Side-chain replacements in a minibinder against a putative redox protein

The target was a putative redox protein, a regulator of disulfide bond formation, from Lachnospiraceae bacterium JC7: MESVKDIDVRGLSCPEPVMITTMALKKYKGQALRVIASEAHVSTNVQKLLKKNNIAFELSNESNDYVISFTA

The starting design was an 84-residue minibinder: SEEKEFEKIVDKLAKEFRKKLKKKGLLDKYSKKQIRRNAEAFIRFMSGNENGKFSSKELKKLEEALEGEMLELLDEIVEEIAAL

Structure prediction before any mutation:
Amino acid sequence: MESVKDIDVRGLSCPEPVMITTMALKKYKGQALRVIASEAHVSTNVQKLLKKNNIAFELSNESNDYVISFTA
Amino acid sequence: SEEKEFEKIVDKLAKEFRKKLKKKGLLDKYSKKQIRRNAEAFIRFMSGNENGKFSSKELKKLEEALEGEMLELLDEIVEEIAAL
Repeated sequence: MESVKDIDVRGLSCPEPVMITTMALKKYKGQALRVIASEAHVSTNVQKLLKKNNIAFELSNESNDYVISFTA
Repeated sequence: SEEKEFEKIVDKLAKEFRKKLKKKGLLDKYSKKQIRRNAEAFIRFMSGNENGKFSSKELKKLEEALEGEMLELLDEIVEEIAAL
């Protein structure tokens, strides 16, 4: 059984989180991923990227982090 | 040296990144330092070598990828950045 892969973009400045997520969509196609962001605007931009790419996702919070869960 | 070769690859990718951002009118939004950091992160993410040094064999593979598939992915990345 394959576990979920965490993509931690906390502490990274724009545009790095969007770049990393774009690369993850290619590198881990078909895998369950979680993008972990500490800032609201980063979470929003990742969500925009996923919506643009027609990828369904779930948003949750873990402590003070935004966790965006999806299948690449 | 291998470290020197790696830095040249990062510099080449950073130059391409800046060129593509300029074409989208986005160059002013990011410092040269930010772009170079992103170029290195790109290489480390795609190679799977997040924190280590690159061997000569790995560097040759990176140089080959930089001439094709990495630049294509960089185009996609810049499009996503521009769409924000």

The site centered on a target helix with a nonpolar face formed by Met19, Ile20 and Met23. The target's Pro15 and Glu16 lay at one end and its Lys26 and Lys27 at the other, while a neighboring helix supplied Asn45, Leu49, Lys52 and Asn53. The binder met this surface mainly with its second and fourth helices. All structures and outcomes here came from comparing computed models, and none was measured.

The first mutant combined F42W, in helix 2, with the loop replacement G48Y, and predicted affinity fell sharply. Tryptophan lay against target Met19 and Met23 as phenylalanine had, and tyrosine settled on target Lys27, but the binder's Arg37 lost its salt bridge to target Glu16. The added bulk may have shifted helix 2.

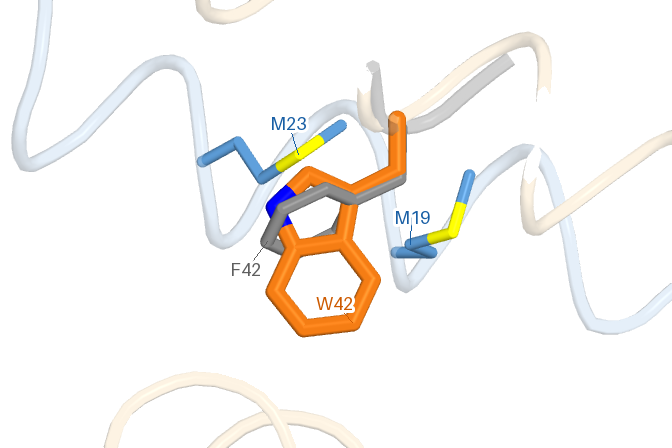
F42W is shown beside target Met19 and Met23, with the old side chain gray, the new one orange and target residues blue. Throughout, dashed lines are the polar contacts of just the one model drawn; the discussion ignores those that don't recur across predictions.

L84D, at the binder's C-terminus, ranked lower than the start. Leucine had touched target Val18 and Asn45 and hydrogen-bonded through its backbone to target Lys48. Aspartate kept only the Asn45 contact, probably because a short, charged side chain was a poor partner for valine.

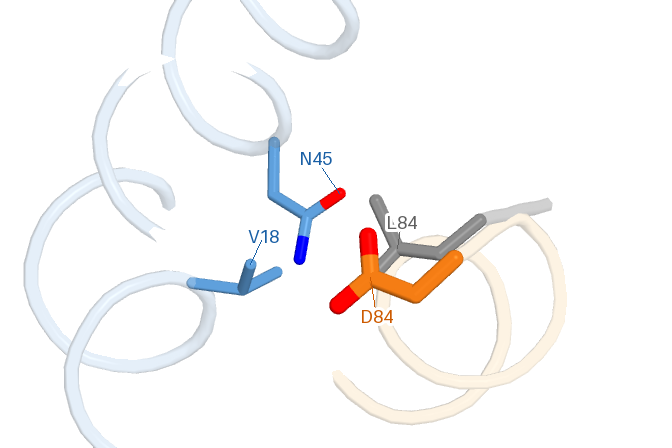
L84D is shown with target Val18 and Asn45.

Together, Q34E and F42M in helix 2 were predicted to improve binding, and this mutant became the best design so far. Position 34 gave up a hydrogen bond to the backbone of target Cys14, while methionine kept the contacts with target Met19 and Met23. A flexible chain may have fitted there better than a ring, though neither replacement was tested alone.

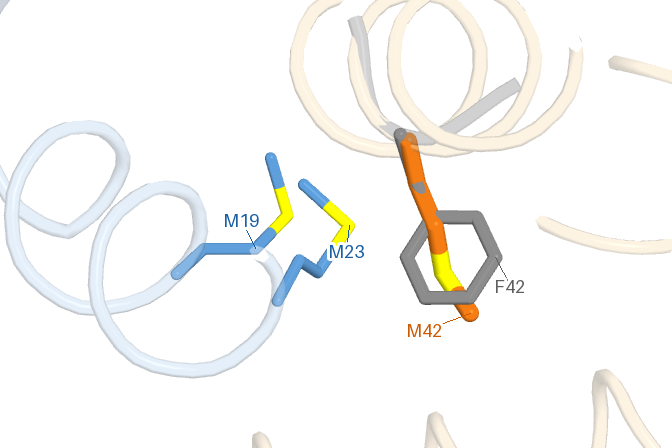
F42M is shown with target Met19 and Met23.

Predicted affinity fell with E80F, in helix 4. Glutamate had formed a salt bridge with target Lys52 and a hydrogen bond with target Asn53. Phenylalanine reached target Val18 and Lys48, but the new packing apparently could not make up for those polar bonds.

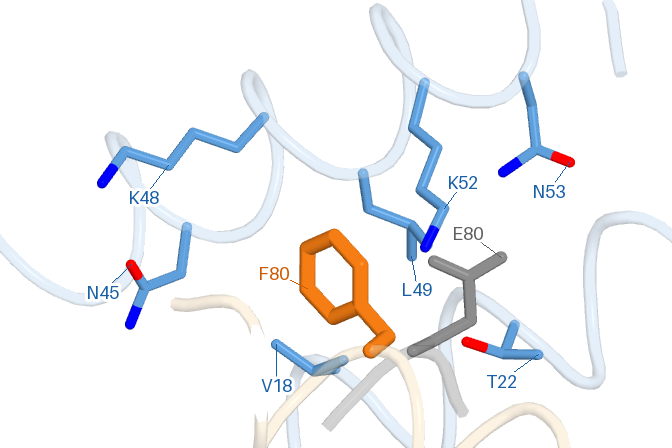
E80F is shown with target Val18, Lys48, Leu49, Lys52 and Asn53.

A41I with L84V left the ranking essentially unchanged and was not kept. In helix 2, isoleucine rested on target Glu16, Met19 and Ile20, where alanine had made little contact, and the terminal valine preserved leucine's partners. Binder residues 38, 42 and 73 each lost a contact, perhaps offsetting the gain.

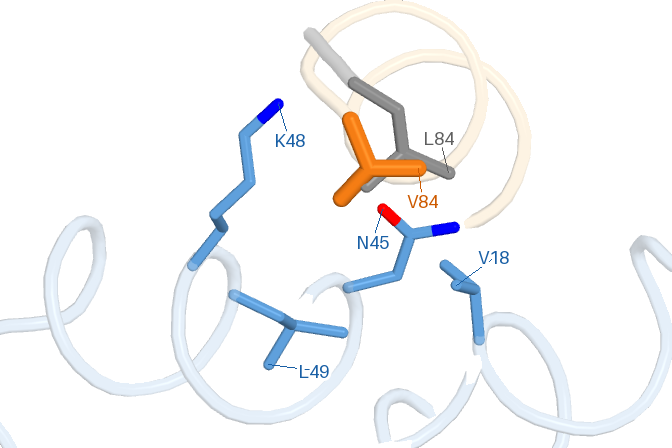
L84V is shown with target Val18, Asn45, Lys48 and Leu49.

The helix 4 pair E76D and I77L was predicted to impair binding. Aspartate still paired with target Lys26, and leucine still touched target Met19, Thr22 and Met23. Apart from the binder's Met42 parting from target Met19, the contacts offered little explanation.

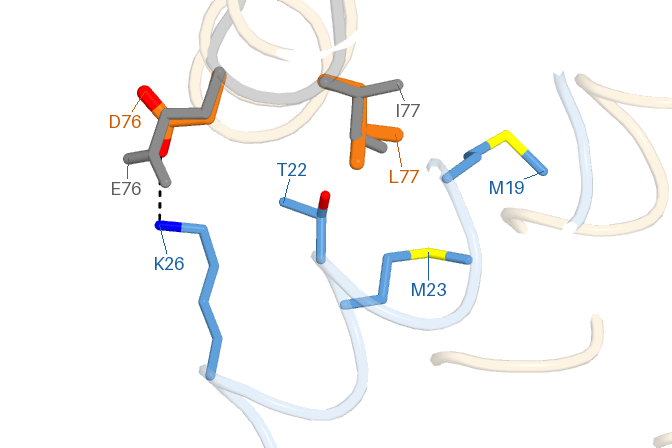
I77L and E76D are shown with target Met19, Thr22, Met23 and Lys26.

With A41R and E76K, predicted affinity rose, and both replacements entered the best design so far. Arginine formed a salt bridge with target Glu16 and lay along target Met19 and Ile20, plausibly suiting an acid at the edge of a nonpolar patch. Position 76 gave up its salt bridge to target Lys26, instead touching target Thr22 and hydrogen-bonding to target Asn53, despite the like charge of target Lys52 nearby. The binder's Met46 also gained contacts with target Lys26 and Lys27.

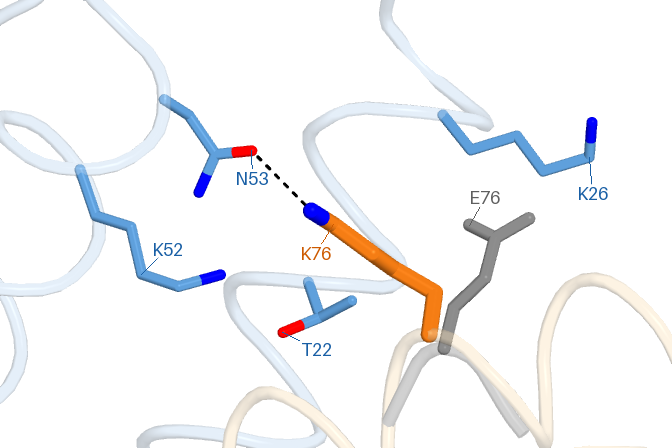
E76K is shown with target Thr22, Lys26, Lys52 and Asn53.

F6L, in helix 1, made no appreciable difference to predicted affinity and was set aside. Neither side chain had a lasting contact with the target, which probably explained the indifference.

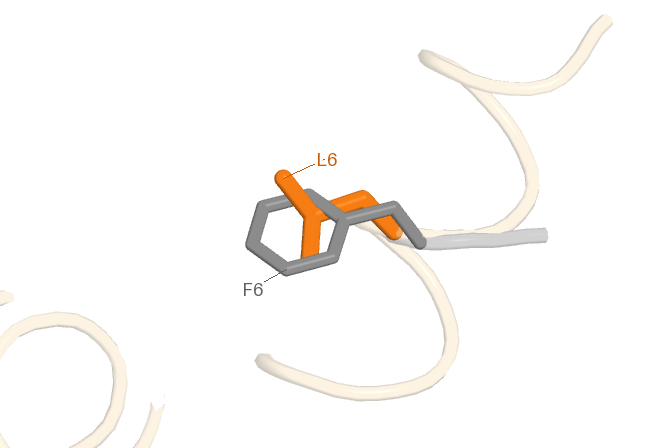
F6L is shown with no target residue near enough to draw.

The E80W mutant ranked far lower. Tryptophan touched target Val18, Leu49 and Lys52 but, like phenylalanine, gave up glutamate's bonds to target Lys52 and Asn53. The binder's Lys76 lost its hydrogen bond too. Both aromatic replacements suggested that polar pairing mattered more than bulk at position 80.

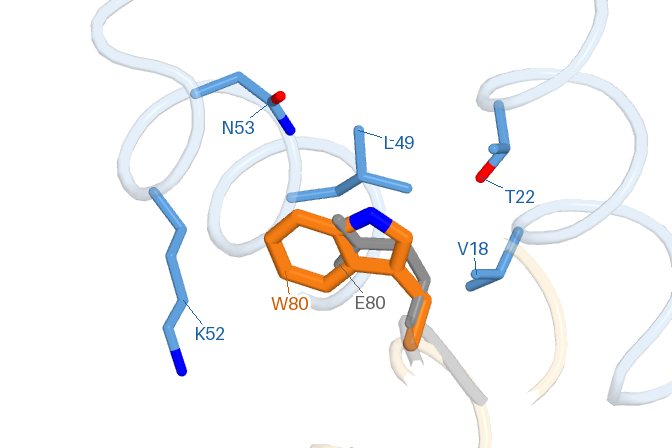
E80W is shown with target Val18, Leu49, Lys52 and Asn53.

Combining N38D with I77M was predicted to impair binding severely. Methionine retained isoleucine's partners, and aspartate still touched target Met19, but it also placed a negative charge in helix 2 beside target Glu16. Repulsion was a likely cause, although a poorer fit at position 77 could have contributed.

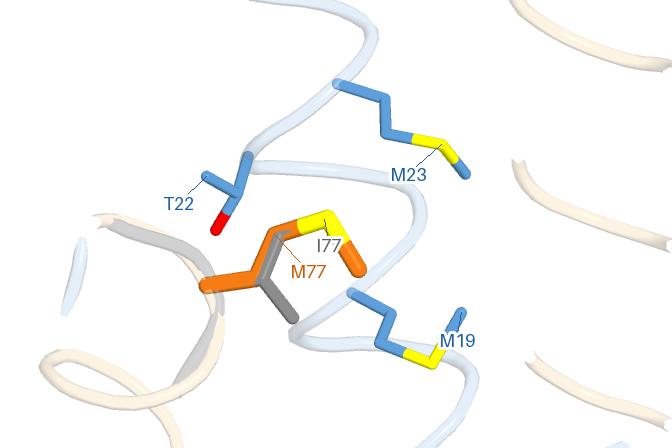
I77M is shown with target Met19, Thr22 and Met23.

S56K, in helix 3, together with the reversion K76E, lowered predicted affinity. Position 56 had no regular target partner in either form. The restored glutamate only grazed target Thr22 and Lys26, with neither lysine's hydrogen bond to target Asn53 nor its own original salt bridge. This hinted that lysine was the better fit in this background.

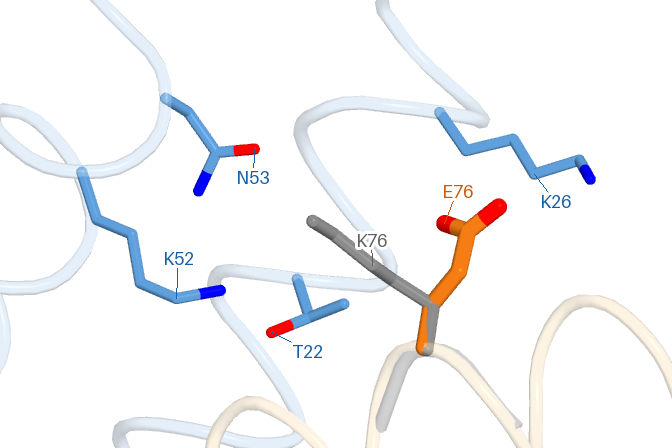
K76E is shown with target Thr22, Lys26, Lys52 and Asn53.

For M46E with I81K, predicted affinity fell steeply. In helix 2, methionine had rested on target Met23, Lys26 and Lys27, a patch that glutamate hardly reached. In helix 4, lysine kept isoleucine's contact with target Pro15. Each replacement put a charge where a nonpolar side chain had packed, so either could have been costly.

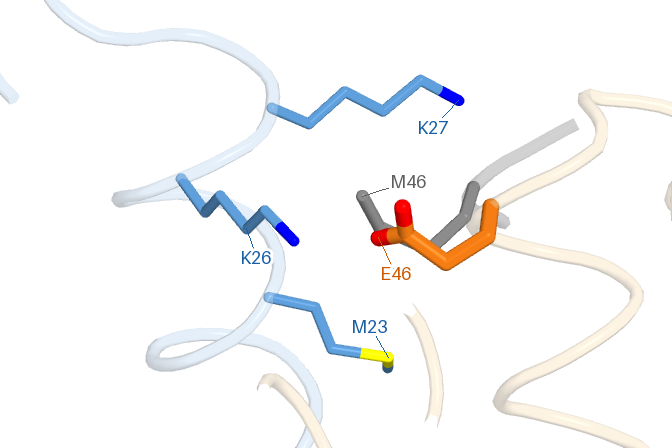
M46E is shown with target Met23, Lys26 and Lys27.

The mutant carrying Y30W and M46D ranked lower. Tryptophan, in a binder loop, touched target Pro15 as tyrosine had, whereas aspartate lost methionine's packing and merely brushed target Lys27. The nearby target lysines seemed not to make position 46 a good home for an acid.

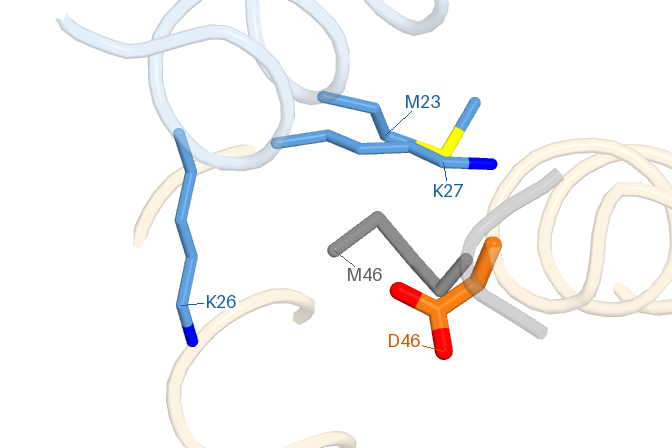
M46D is shown with target Met23, Lys26 and Lys27.

F17L and E79D were jointly predicted to impair binding. Phenylalanine had reached from helix 1 to target Met19, and glutamate in helix 4 had formed a salt bridge with target Lys52. Both interactions disappeared, suggesting that similar chemistry was not enough when the side chains were shorter.

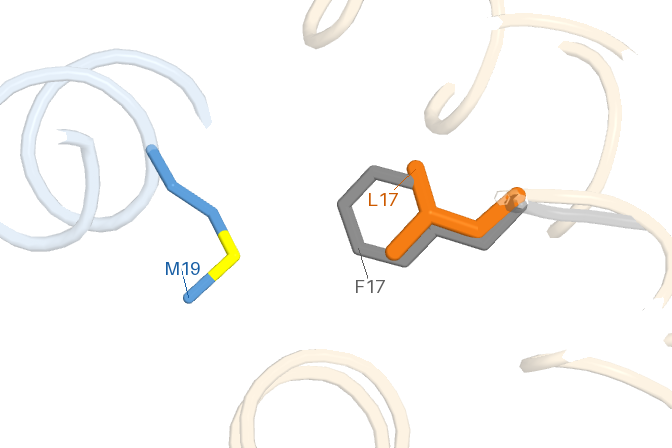
F17L is shown with target Met19.

Predicted affinity fell when R41H was paired with L73A. Histidine stayed on target Met19 and Ile20 but offered target Glu16 a hydrogen bond in place of a salt bridge. Alanine, in helix 4, lost leucine's contacts with target Met23 and Lys26. Either loss might have outweighed the packing gained elsewhere along helix 2.

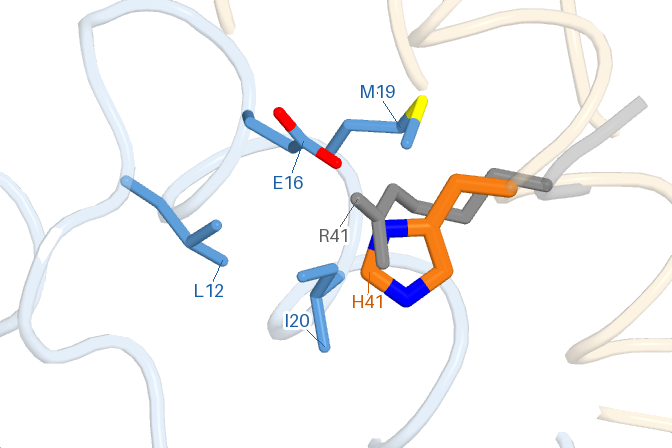
R41H is shown with target Leu12, Glu16, Met19 and Ile20.

N38L ranked higher and became the best design so far. In the preceding design asparagine had touched only target Met19, while leucine also covered target Pro15 and Glu16. As the sole replacement it earned the credit, probably for adding nonpolar packing without bringing a negative charge near the target's glutamate.

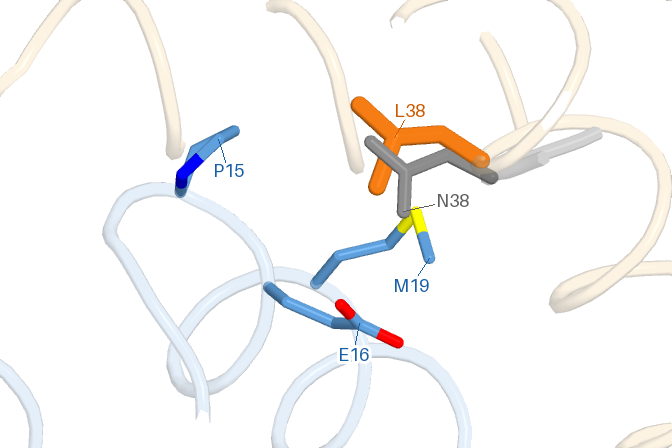
N38L is shown with target Pro15, Glu16 and Met19.

F17H with I81V reduced predicted affinity. Histidine lost phenylalanine's contact with target Met19, as leucine had at that position. Valine still touched target Pro15, but the binder's Leu84 no longer did. Thinner nonpolar coverage at either spot may have been responsible.

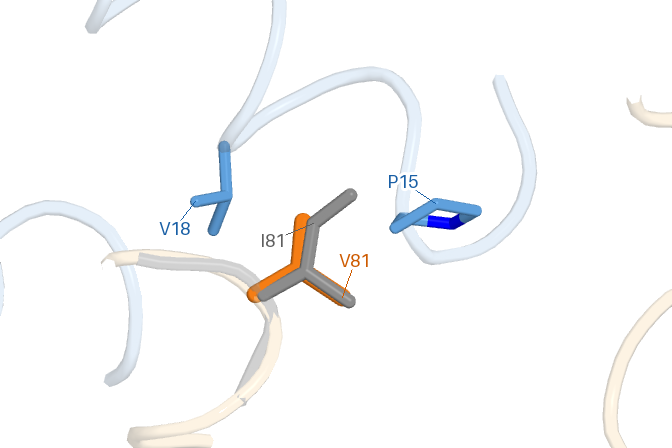
I81V is shown with target Pro15 and Val18.

The best design overall carried Q34E, N38L, A41R, F42M and E76K, had a confidently predicted interface, and ranked far higher than the start: SEEKEFEKIVDKLAKEFRKKLKKKGLLDKYSKKEIRRLAERMIRFMSGNENGKFSSKELKKLEEALEGEMLELLDKIVEEIAAL

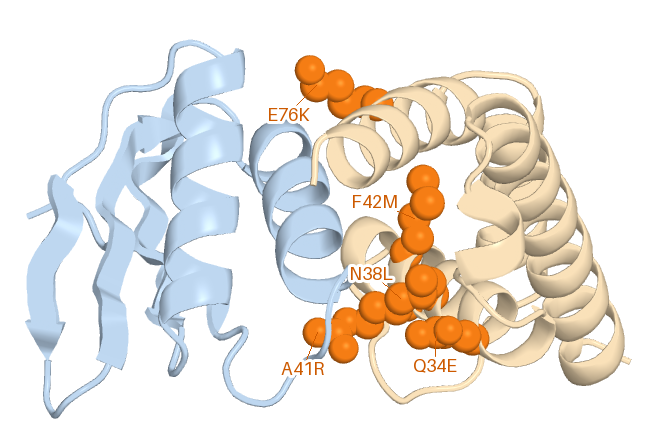
The final complex is shown with the target pale blue, the binder pale orange and the side chains that differ from the start as orange spheres.

The predictions favored a binder that covered the target's stretch from Pro15 to Lys27 with nonpolar side chains long enough to reach it. The binder's Phe17, Leu38, Met42, Met46, Leu73, Ile77, Ile81 and Leu84 filled that role, along with Phe45, which made broad contact but was never varied. Around this core they favored long polar side chains: the binder's Arg41 joining Arg37 against target Glu16, its Lys76 reaching target Asn53, and its Glu80 bonding to target Lys52 and Asn53. Single replacements argued for avoiding aromatic rings at binder position 80 and aspartate at 84. Paired replacements argued, less conclusively, against acids at 38 and 46, tryptophan at 42, lysine at 81, replacing isoleucine at 77, and shorter side chains at 17, 41, 73 and 79.